# A minibinder against a Succinivibrio type III secretion chaperone

The starting design was an 81-residue minibinder that lay edge-on against a type III secretion system chaperone from Succinivibrio. All structures and binding outcomes here were computed, and none came from an assay.

Target: MNAQELIKELGSNLGLELEFSEEHTCALKFGEVTVFFEEYEDKLYLICELGSSVGKEDLFPHLLSENYLGRATANAVLSHDEIKSEFMLHLILQQNITYQQFERILDNFVYTAKKYKNKLTSENMTEIEHEDNLLQVAVLKA

Starting binder: EITVRRDGDRIVIEVDGNTVVVEADGDFSIREEDGAVYIDFDGNEITVTRNRDGNWAVVIKYYDDDNRLHYEYILLSDLSQ

The two are predicted to dock like this:
């Protein structure tokens, strides 16, 4: 399925008509997580802003370690937008996947985004891990 | 069993014992189509609909200051937990 077909099917499952804007983007917010969908050069990008990096430059080596082989990130990529001073999460998808594969990937992406938003907004980098069901609710299902 | 009413400067949406309140200081219009309710006010669109699993959701469609299209998806079963 191409990006437009995937977004249309996603909308159908959510009970709404989802569309890309004229700029080939749309944003979908679940609780505290906003996923930006972008179509570019026959690829679908999943993009989430994780929070401000101001005063948190000491976290950069840890974020690089989290990216190692995609193990902690469910193959998504952690990065830093220096111009906006934002931590970012993104994942690039080929448009030859099934909707079922896309839904599972998106579920994992939202879960990962919530995890890092919580970690990166903790004060003084001493993080208190919450093992609650918040990220499960961010899944695109009832 | 969807009710939509104005309460002062607010639109109050009630679905299955859950309430969503949206700030709106102007007139709004309501239409129903194919089991969904659409509420238009001040350039925004609110949709009250059910997902594939039959759970009610309220969706707010708007454009941000950079003219990017946003959908805020509120699954009502999450509010009743």
């Amino acid at each position: 399925m191409n990006a437009q077909e995937l977004i249309k099917e996603l909308g159908s499952n959510l009970g709404l008509e989802l569309e890309f804007s004229e700029e080939h983007t749309c944003a979908l917010k679940f609780g505290e997580v906003t996923v930006f969908f972008e179509e570019y050069e026959d690829k679908l990008y999943l993009i989430c802003e994780l929070g401000s990096s101001v005063g948190k430059e000491d976290l950069f080596p840890h974020l690089l370690s989290e990216n190692y082989l995609g193990r902690a990130t469910a193959n998504a990529v952690l990065s830093h937008d220096e111009i906006k001073s934002e931590f970012m999460l993104h994942l690039i998808l080929q448009q030859n996947i099934t909707y079922q594969q896309f839904e599972r990937i998106l579920d994992n992406f939202v879960y990962t985004a919530k995890k890092y938003k919580n970690k990166l907004t903790s004060e003084n980098m001493t993080e208190i891990e919450h093992e609650d069901n918040l990220l499960q609710v961010a899944v695109l299902k009832a | 069993e969807i009710t939509v009413r104005r309460d002062g400067d607010r639109i109050v949406i009630e679905v299955d014992g859950n309430t969503v309140v949206v700030e709106a200081d102007g007139d709004f219009s309501i239409r129903e189509e194919d089991g969904a309710v659409y509420i238009d006010f001040d350039g925004n669109e609110i949709t009250v609909t059910r997902n594939r699993d039959g759970n009610w959701a309220v969706v707010i469609k708007y454009y941000d200051d950079d003219n990017r299209l946003h959908y805020e998806y509120i699954l009502l079963s999450d509010l009743s937990q």

Binder strand 8 paired with the target's backbone at A27 and K29, laying Y71 and Y73 against a hydrophobic patch of target L14, L16, L18 and F30. Binder T49, N51 and R52 met target N13 to G15. Each round edited the best design so far, the parent.

## Strands 8 and 6

Round 1. With H70I, the binder was predicted to grip the target better. Histidine had rested against target A27 and F36; isoleucine lay on T34 and F36, a surface that plausibly suits a branched hydrocarbon better than a polar ring. The pose shifted, with binder R68 gaining a salt bridge to target E49, while binder E72 lost its bridge to target K29 and L69 its backbone bond to target A27. This became the parent.

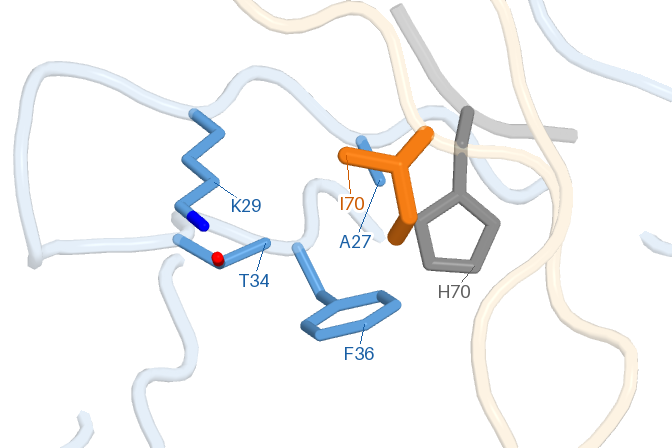
H70I near target A27, K29, T34 and F36, with the old side chain gray, the new one orange and target residues blue. Only one of the repeated predictions is pictured each time, with dashes for its possible hydrogen bonds; the text counts only contacts that most of the models share.

Round 2. V48I left predicted binding about the same. Although the pose moved, neither side chain made steady contact with the target, and the parent stayed.

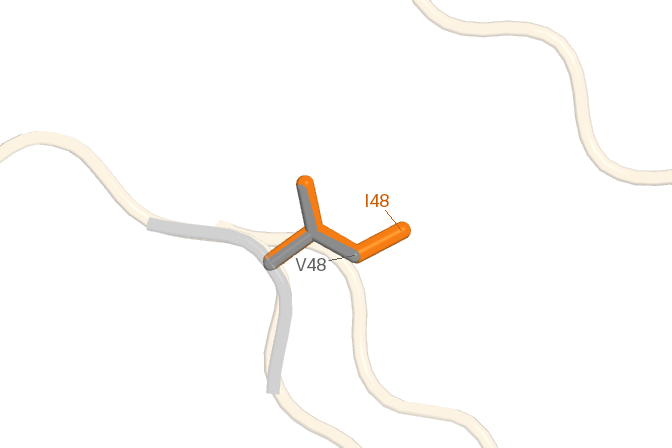
V48I, with no target residue close enough to draw.

## Strands 3 and 7 and the loop at 52

Round 3. V21L/R52K/S80P had a neutral influence on modelled binding and was not kept. Positions 21 and 80 stayed clear of the target. Lysine gave up arginine's side-chain hydrogen bond to target N13 but preserved the backbone bond and packing.

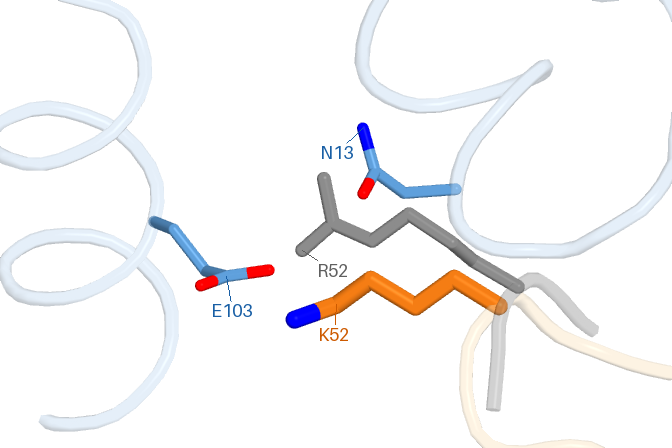
R52K with target N13 and E103.

Round 4. With V21L/I60L/E72A, the computed grip improved. The pose shifted and the target's C-terminal tail joined the interface. Binder 21 and 60 had made no steady contact before; now L21 lay against target V137 and V139, and L60 against L140 and A142. Binder T19 and L21 paired with the tail's backbone, while A72 still touched target K29.

V21L had not recruited the tail in round 3, so it apparently needed this context, and no edit can take sole credit. All three were carried forward.

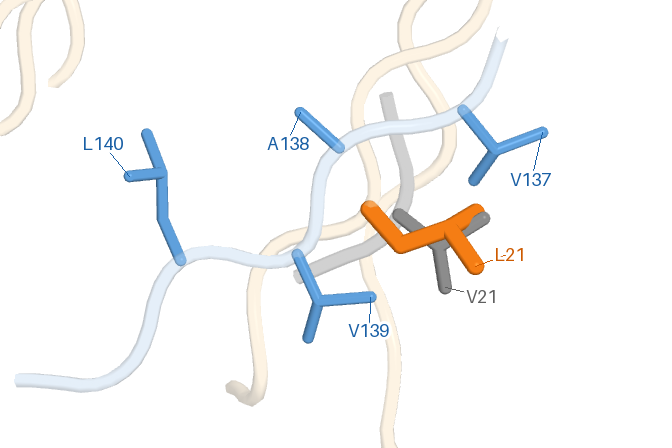
V21L alongside target V137, A138, V139 and L140.

Round 5. V22Y/N44I/L60I made the binder less potent in the prediction and was dropped. Tyrosine extended valine's contact with target L140 to K141 and A142, and I44 settled on A142, which asparagine had only grazed. But I60 no longer reached A142, and binder V20 and I74 lost their hold on target L140 and A138, respectively. The added bulk may have displaced the tail.

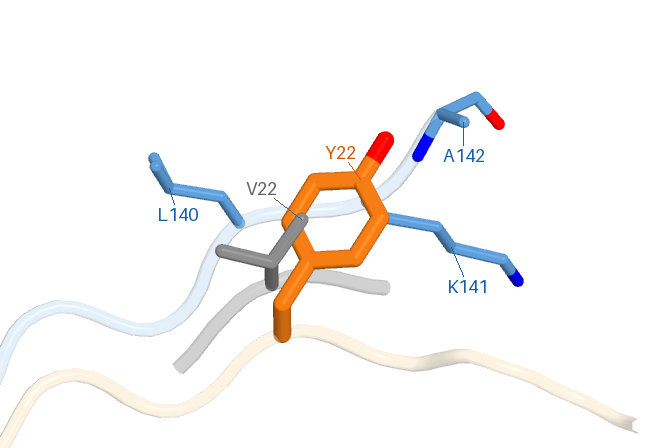
V22Y with target L140, K141 and A142.

## Strand 8 and its flanking loops

Round 6. R68L strongly disfavored predicted binding, leaving no dependable pose, and was discarded. Arginine had lain against target F36 and formed a salt bridge with E49, despite the like charge of target K84 nearby. Leucine is shorter and uncharged, so reach or polarity probably mattered here.

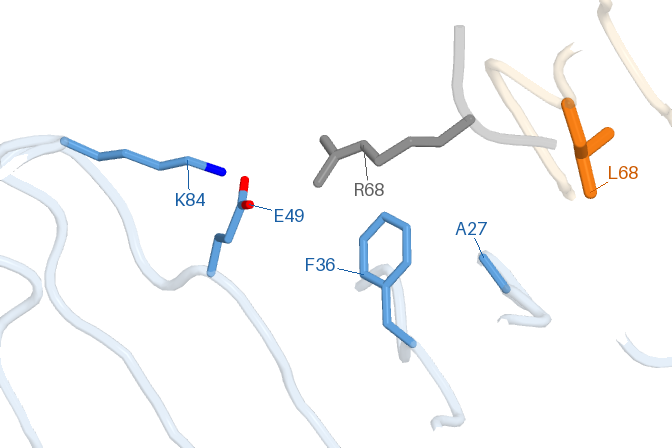
R68L laid onto the parent's pose, near target A27, F36, E49 and K84.

Round 7. With G17S/L60Q/I74F, the modelled grip weakened, and the parent stood. Serine, like glycine, only brushed target Q136. Glutamine traded leucine's packing against target L140 and A142 for a hydrogen bond to the K141 backbone, and F74 kept target L140 but lost A138. Binder F41 reached the tail as E23 and Y62 let go. Poorer nonpolar fit is a plausible, though unisolated, cause.

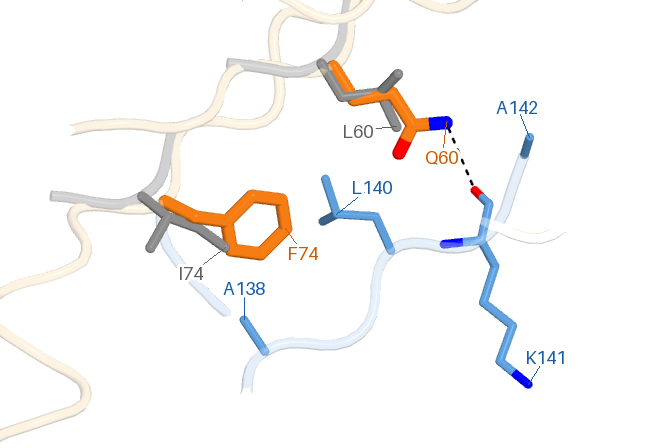
L60Q and I74F with target A138, L140, K141 and A142.

Round 8. D66R was predicted to leave the binder equally potent and was not adopted. Aspartate had no steady contact; arginine formed a salt bridge with target E49 but also approached K84, so attraction and repulsion may have cancelled.

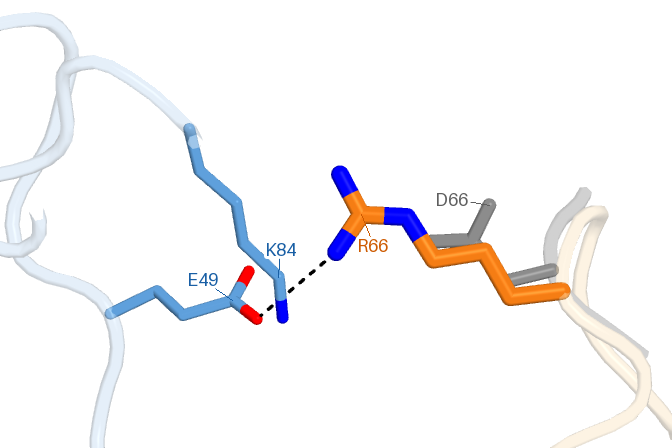
D66R with target E49 and K84.

Round 9. R52K alone was neutral for computed binding, and arginine stayed. Again the side-chain hydrogen bond to target N13 vanished while the backbone bond and packing survived, suggesting that it contributed little.

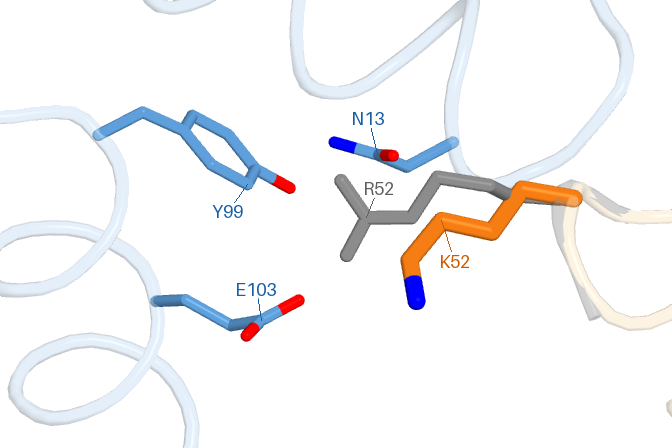
R52K with target N13, Y99 and E103.

Round 10. With L79H, the binder was expected to hold the target less well, so leucine was retained. Its nonpolar contact with target A138 gave way to a hydrogen bond with Q136, probably poor compensation where water can compete for both partners.

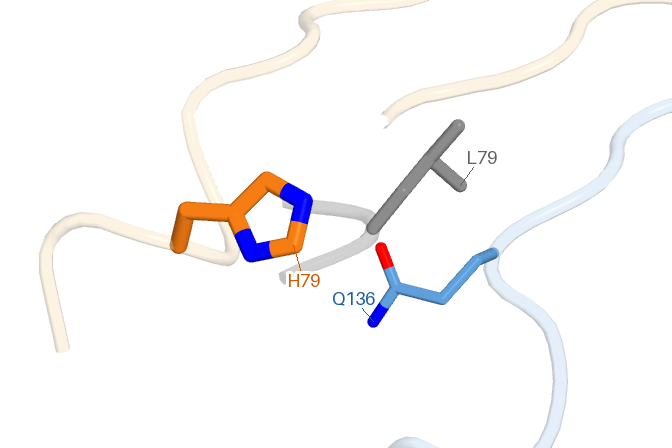
L79H near target Q136, with the old binder laid onto the new pose.

## Strands 6 and 3

Round 11. R50H left predicted potency about level, and the parent was unchanged. Both side chains merely skimmed target L14 and G15.

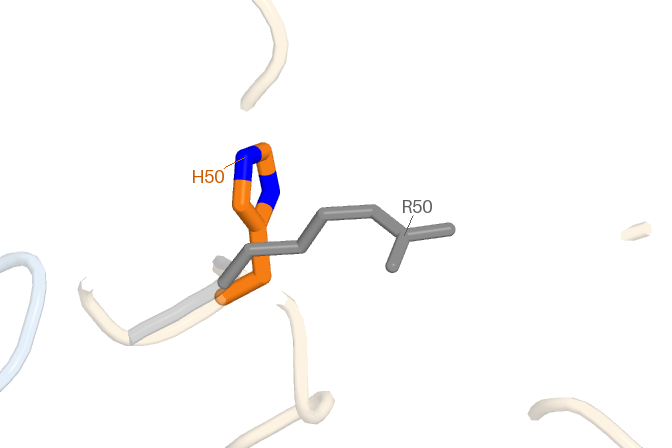
R50H, with no target residue near enough to be shown.

Round 12. N18L/L21D/R50I heavily disfavored modelled binding and was dropped; no reliable pose emerged. Binder N18 and R50 had been marginal contacts, whereas L21 had sat against target V137 and V139. Putting a carboxylate against those valines is the likeliest cause, although it was not tested alone.

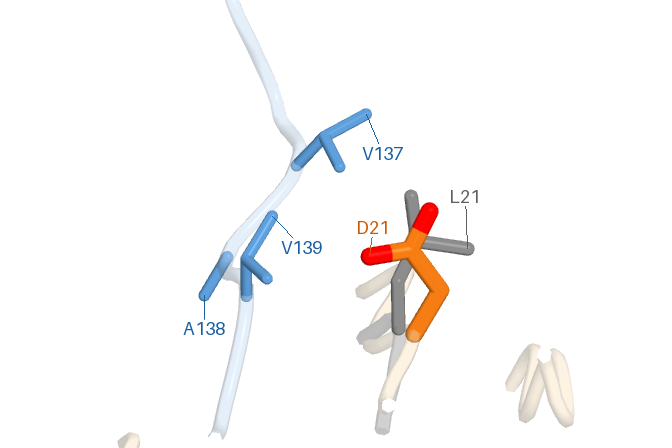
L21D laid onto the parent's pose, beside target V137, A138 and V139.

## Strand 8 and the chain ends

Round 13. With D25P/I46V/A72D, the predicted grip was about the same, so nothing was carried forward. Positions 25 and 46 remained off the target. Aspartate kept alanine's contact with target K29, adding a salt bridge to it and a contact with L140, but binder T19 lost its backbone bond to target Q136.

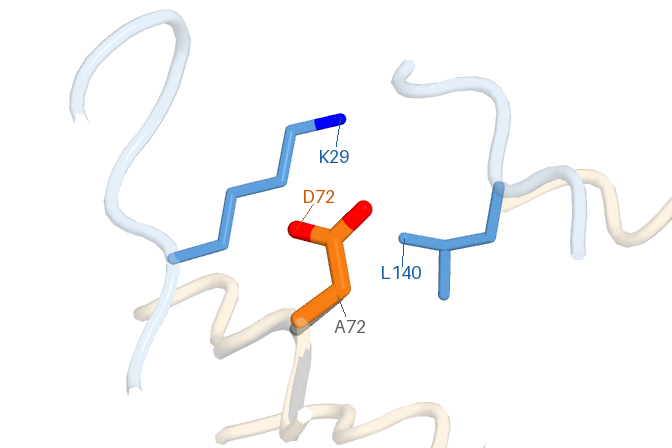
A72D with target K29 and L140.

Round 14. V22Y/R52Y/I70M lowered computed potency and was set aside. Y52 kept the backbone bond and packing at target N13, without arginine's side-chain bond. M70 exchanged target K29 and T34 for A27 while retaining F36, and binder L69 regained its starting backbone bond. Meanwhile Y22 lost valine's contact with target L140, and binder T19 and V20 loosened from the tail, which may explain the decline.

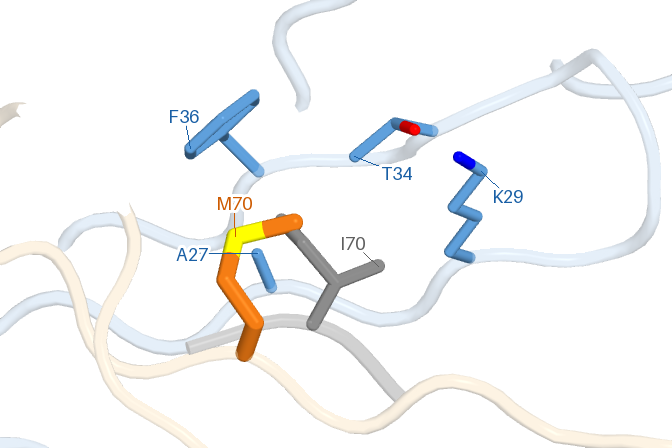
I70M with target A27, K29, T34 and F36.

Round 15. E1G/L69T/S80P favored binding in the prediction and became the parent. Position 1 stayed off the target, and T69, like leucine, only grazed target A27. Where serine had no steady contact, P80 made a backbone hydrogen bond with target Q136, which binder Q81 also engaged. Proline may have stiffened the binder's end, presenting its carbonyl to the tail. S80P had made no contact in round 3, before the tail was bound, but its contribution was never isolated.

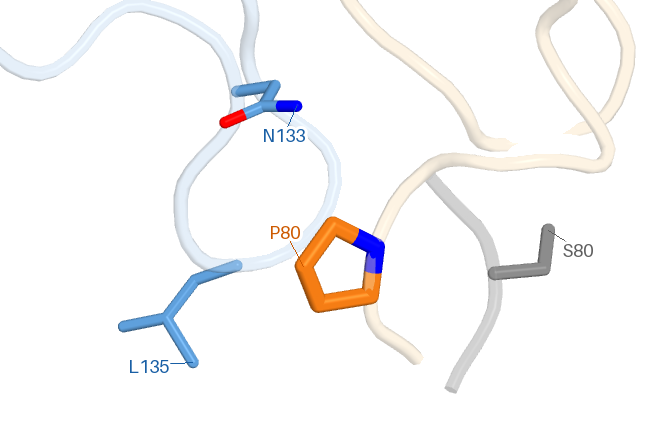
S80P near target N133 and L135, with the old binder laid onto the new pose.

## The tyrosines and strand 3

Round 16. With V20A/R52K/Y71I, the modelled grip was far weaker, and the parent stayed. I71 preserved the backbone pairing and the contact with target L28 but lost tyrosine's contact with L18. A20 lost valine's contact with target L140, and binder T19 came unpaired from the tail. K52 gave up the side-chain bond to target N13 and a salt bridge that this parent made with E9. Since R52K had been tolerated earlier, the smaller side chains at 20 and 71 are the stronger suspects.

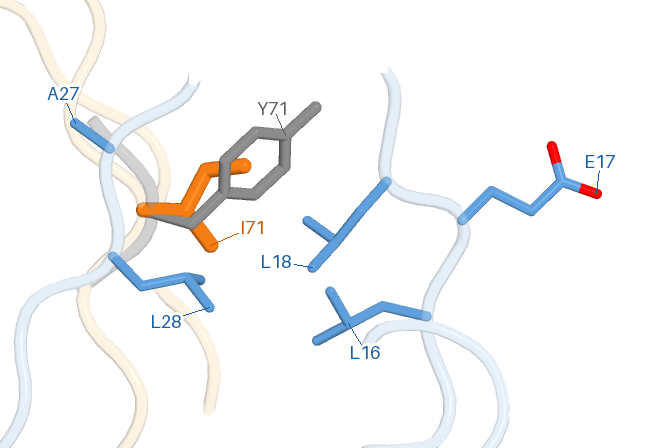
Y71I with target L16, E17, L18, A27 and L28.

Round 17. L21M/Y73W/Q81R reduced predicted potency and was not kept. Methionine reproduced leucine's contacts. Tryptophan still hydrogen-bonded to the backbone of target L14 but lost tyrosine's contact with L16, R81 lost glutamine's hydrogen bond to target Q136, and binder I74 slipped off target A138. Any of these could have contributed.

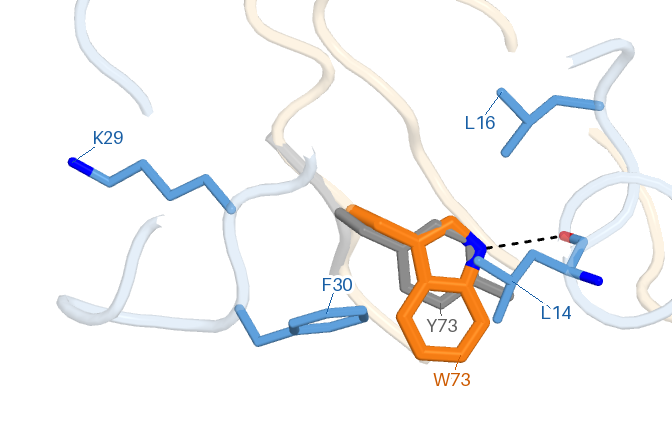
Y73W with target L14, L16, K29 and F30.

Round 18. V22L/A72L/L79F strongly disfavored computed binding and was dropped. L72 still touched target K29, but the pose shifted: binder 22 moved from target L140 to V137, and 79 from Q136 to V139. Binder T19 now paired with target L140 instead of Q136 and A138, suggesting that the larger side chains had forced the tail out of register.

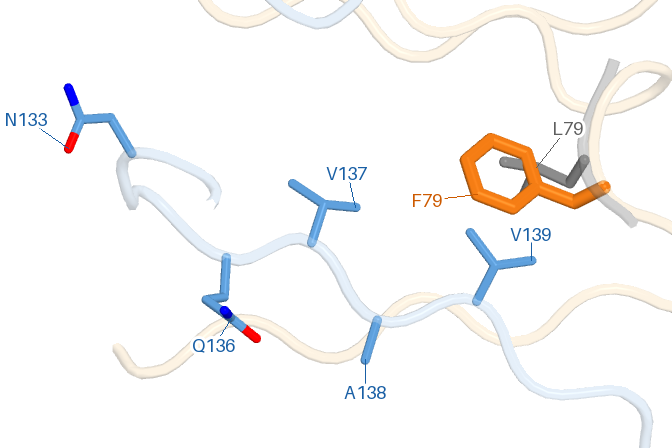
L79F with target N133, Q136, V137, A138 and V139.

## What the target wants

The best design came from round 15 and carried E1G/V21L/I60L/L69T/H70I/E72A/S80P. It was predicted to bind far better than the start, with a confidently modelled interface.

Final binder: GITVRRDGDRIVIEVDGNTVLVEADGDFSIREEDGAVYIDFDGNEITVTRNRDGNWAVVLKYYDDDNRTIYAYILLSDLPQ

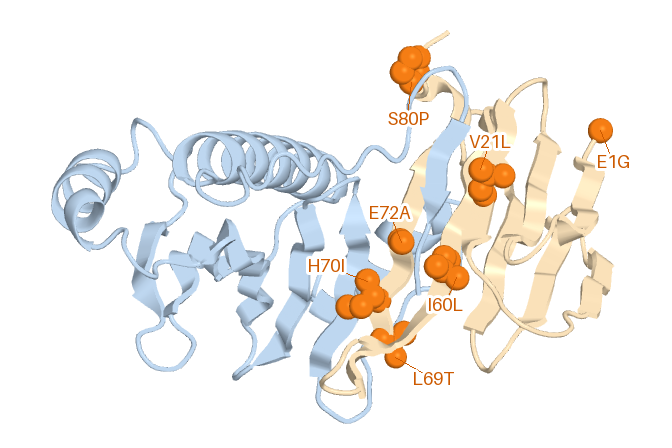
The final complex, with the target pale blue, the binder pale orange and side chains that differ from the start as orange spheres.

The predictions favored a binder that paired with two stretches of target backbone. At target A27 to K29, they favored strand 8 with tyrosines at 71 and 73 over the leucine-rich patch, isoleucine at 70 against target T34 and F36, and arginine at 68, even though its salt bridge was absent from the final model. Binder 52 held target N13 with either arginine or lysine.

At the tail, target Q136 to A142, they favored backbone pairing through binder 19, 21 and 23, backed by medium-sized aliphatic side chains: V20, L21, V22, L60, I74 and L79. Binder P80 and Q81 secured target Q136.

Leucine at 68 and histidine at 79 were each disfavored alone. Evidence from combined edits also argued against polar residues at 21 or 60, extra bulk at 22, 74 or 79, and replacing either tyrosine. New salt bridges from 66 or 72 brought no predicted gain.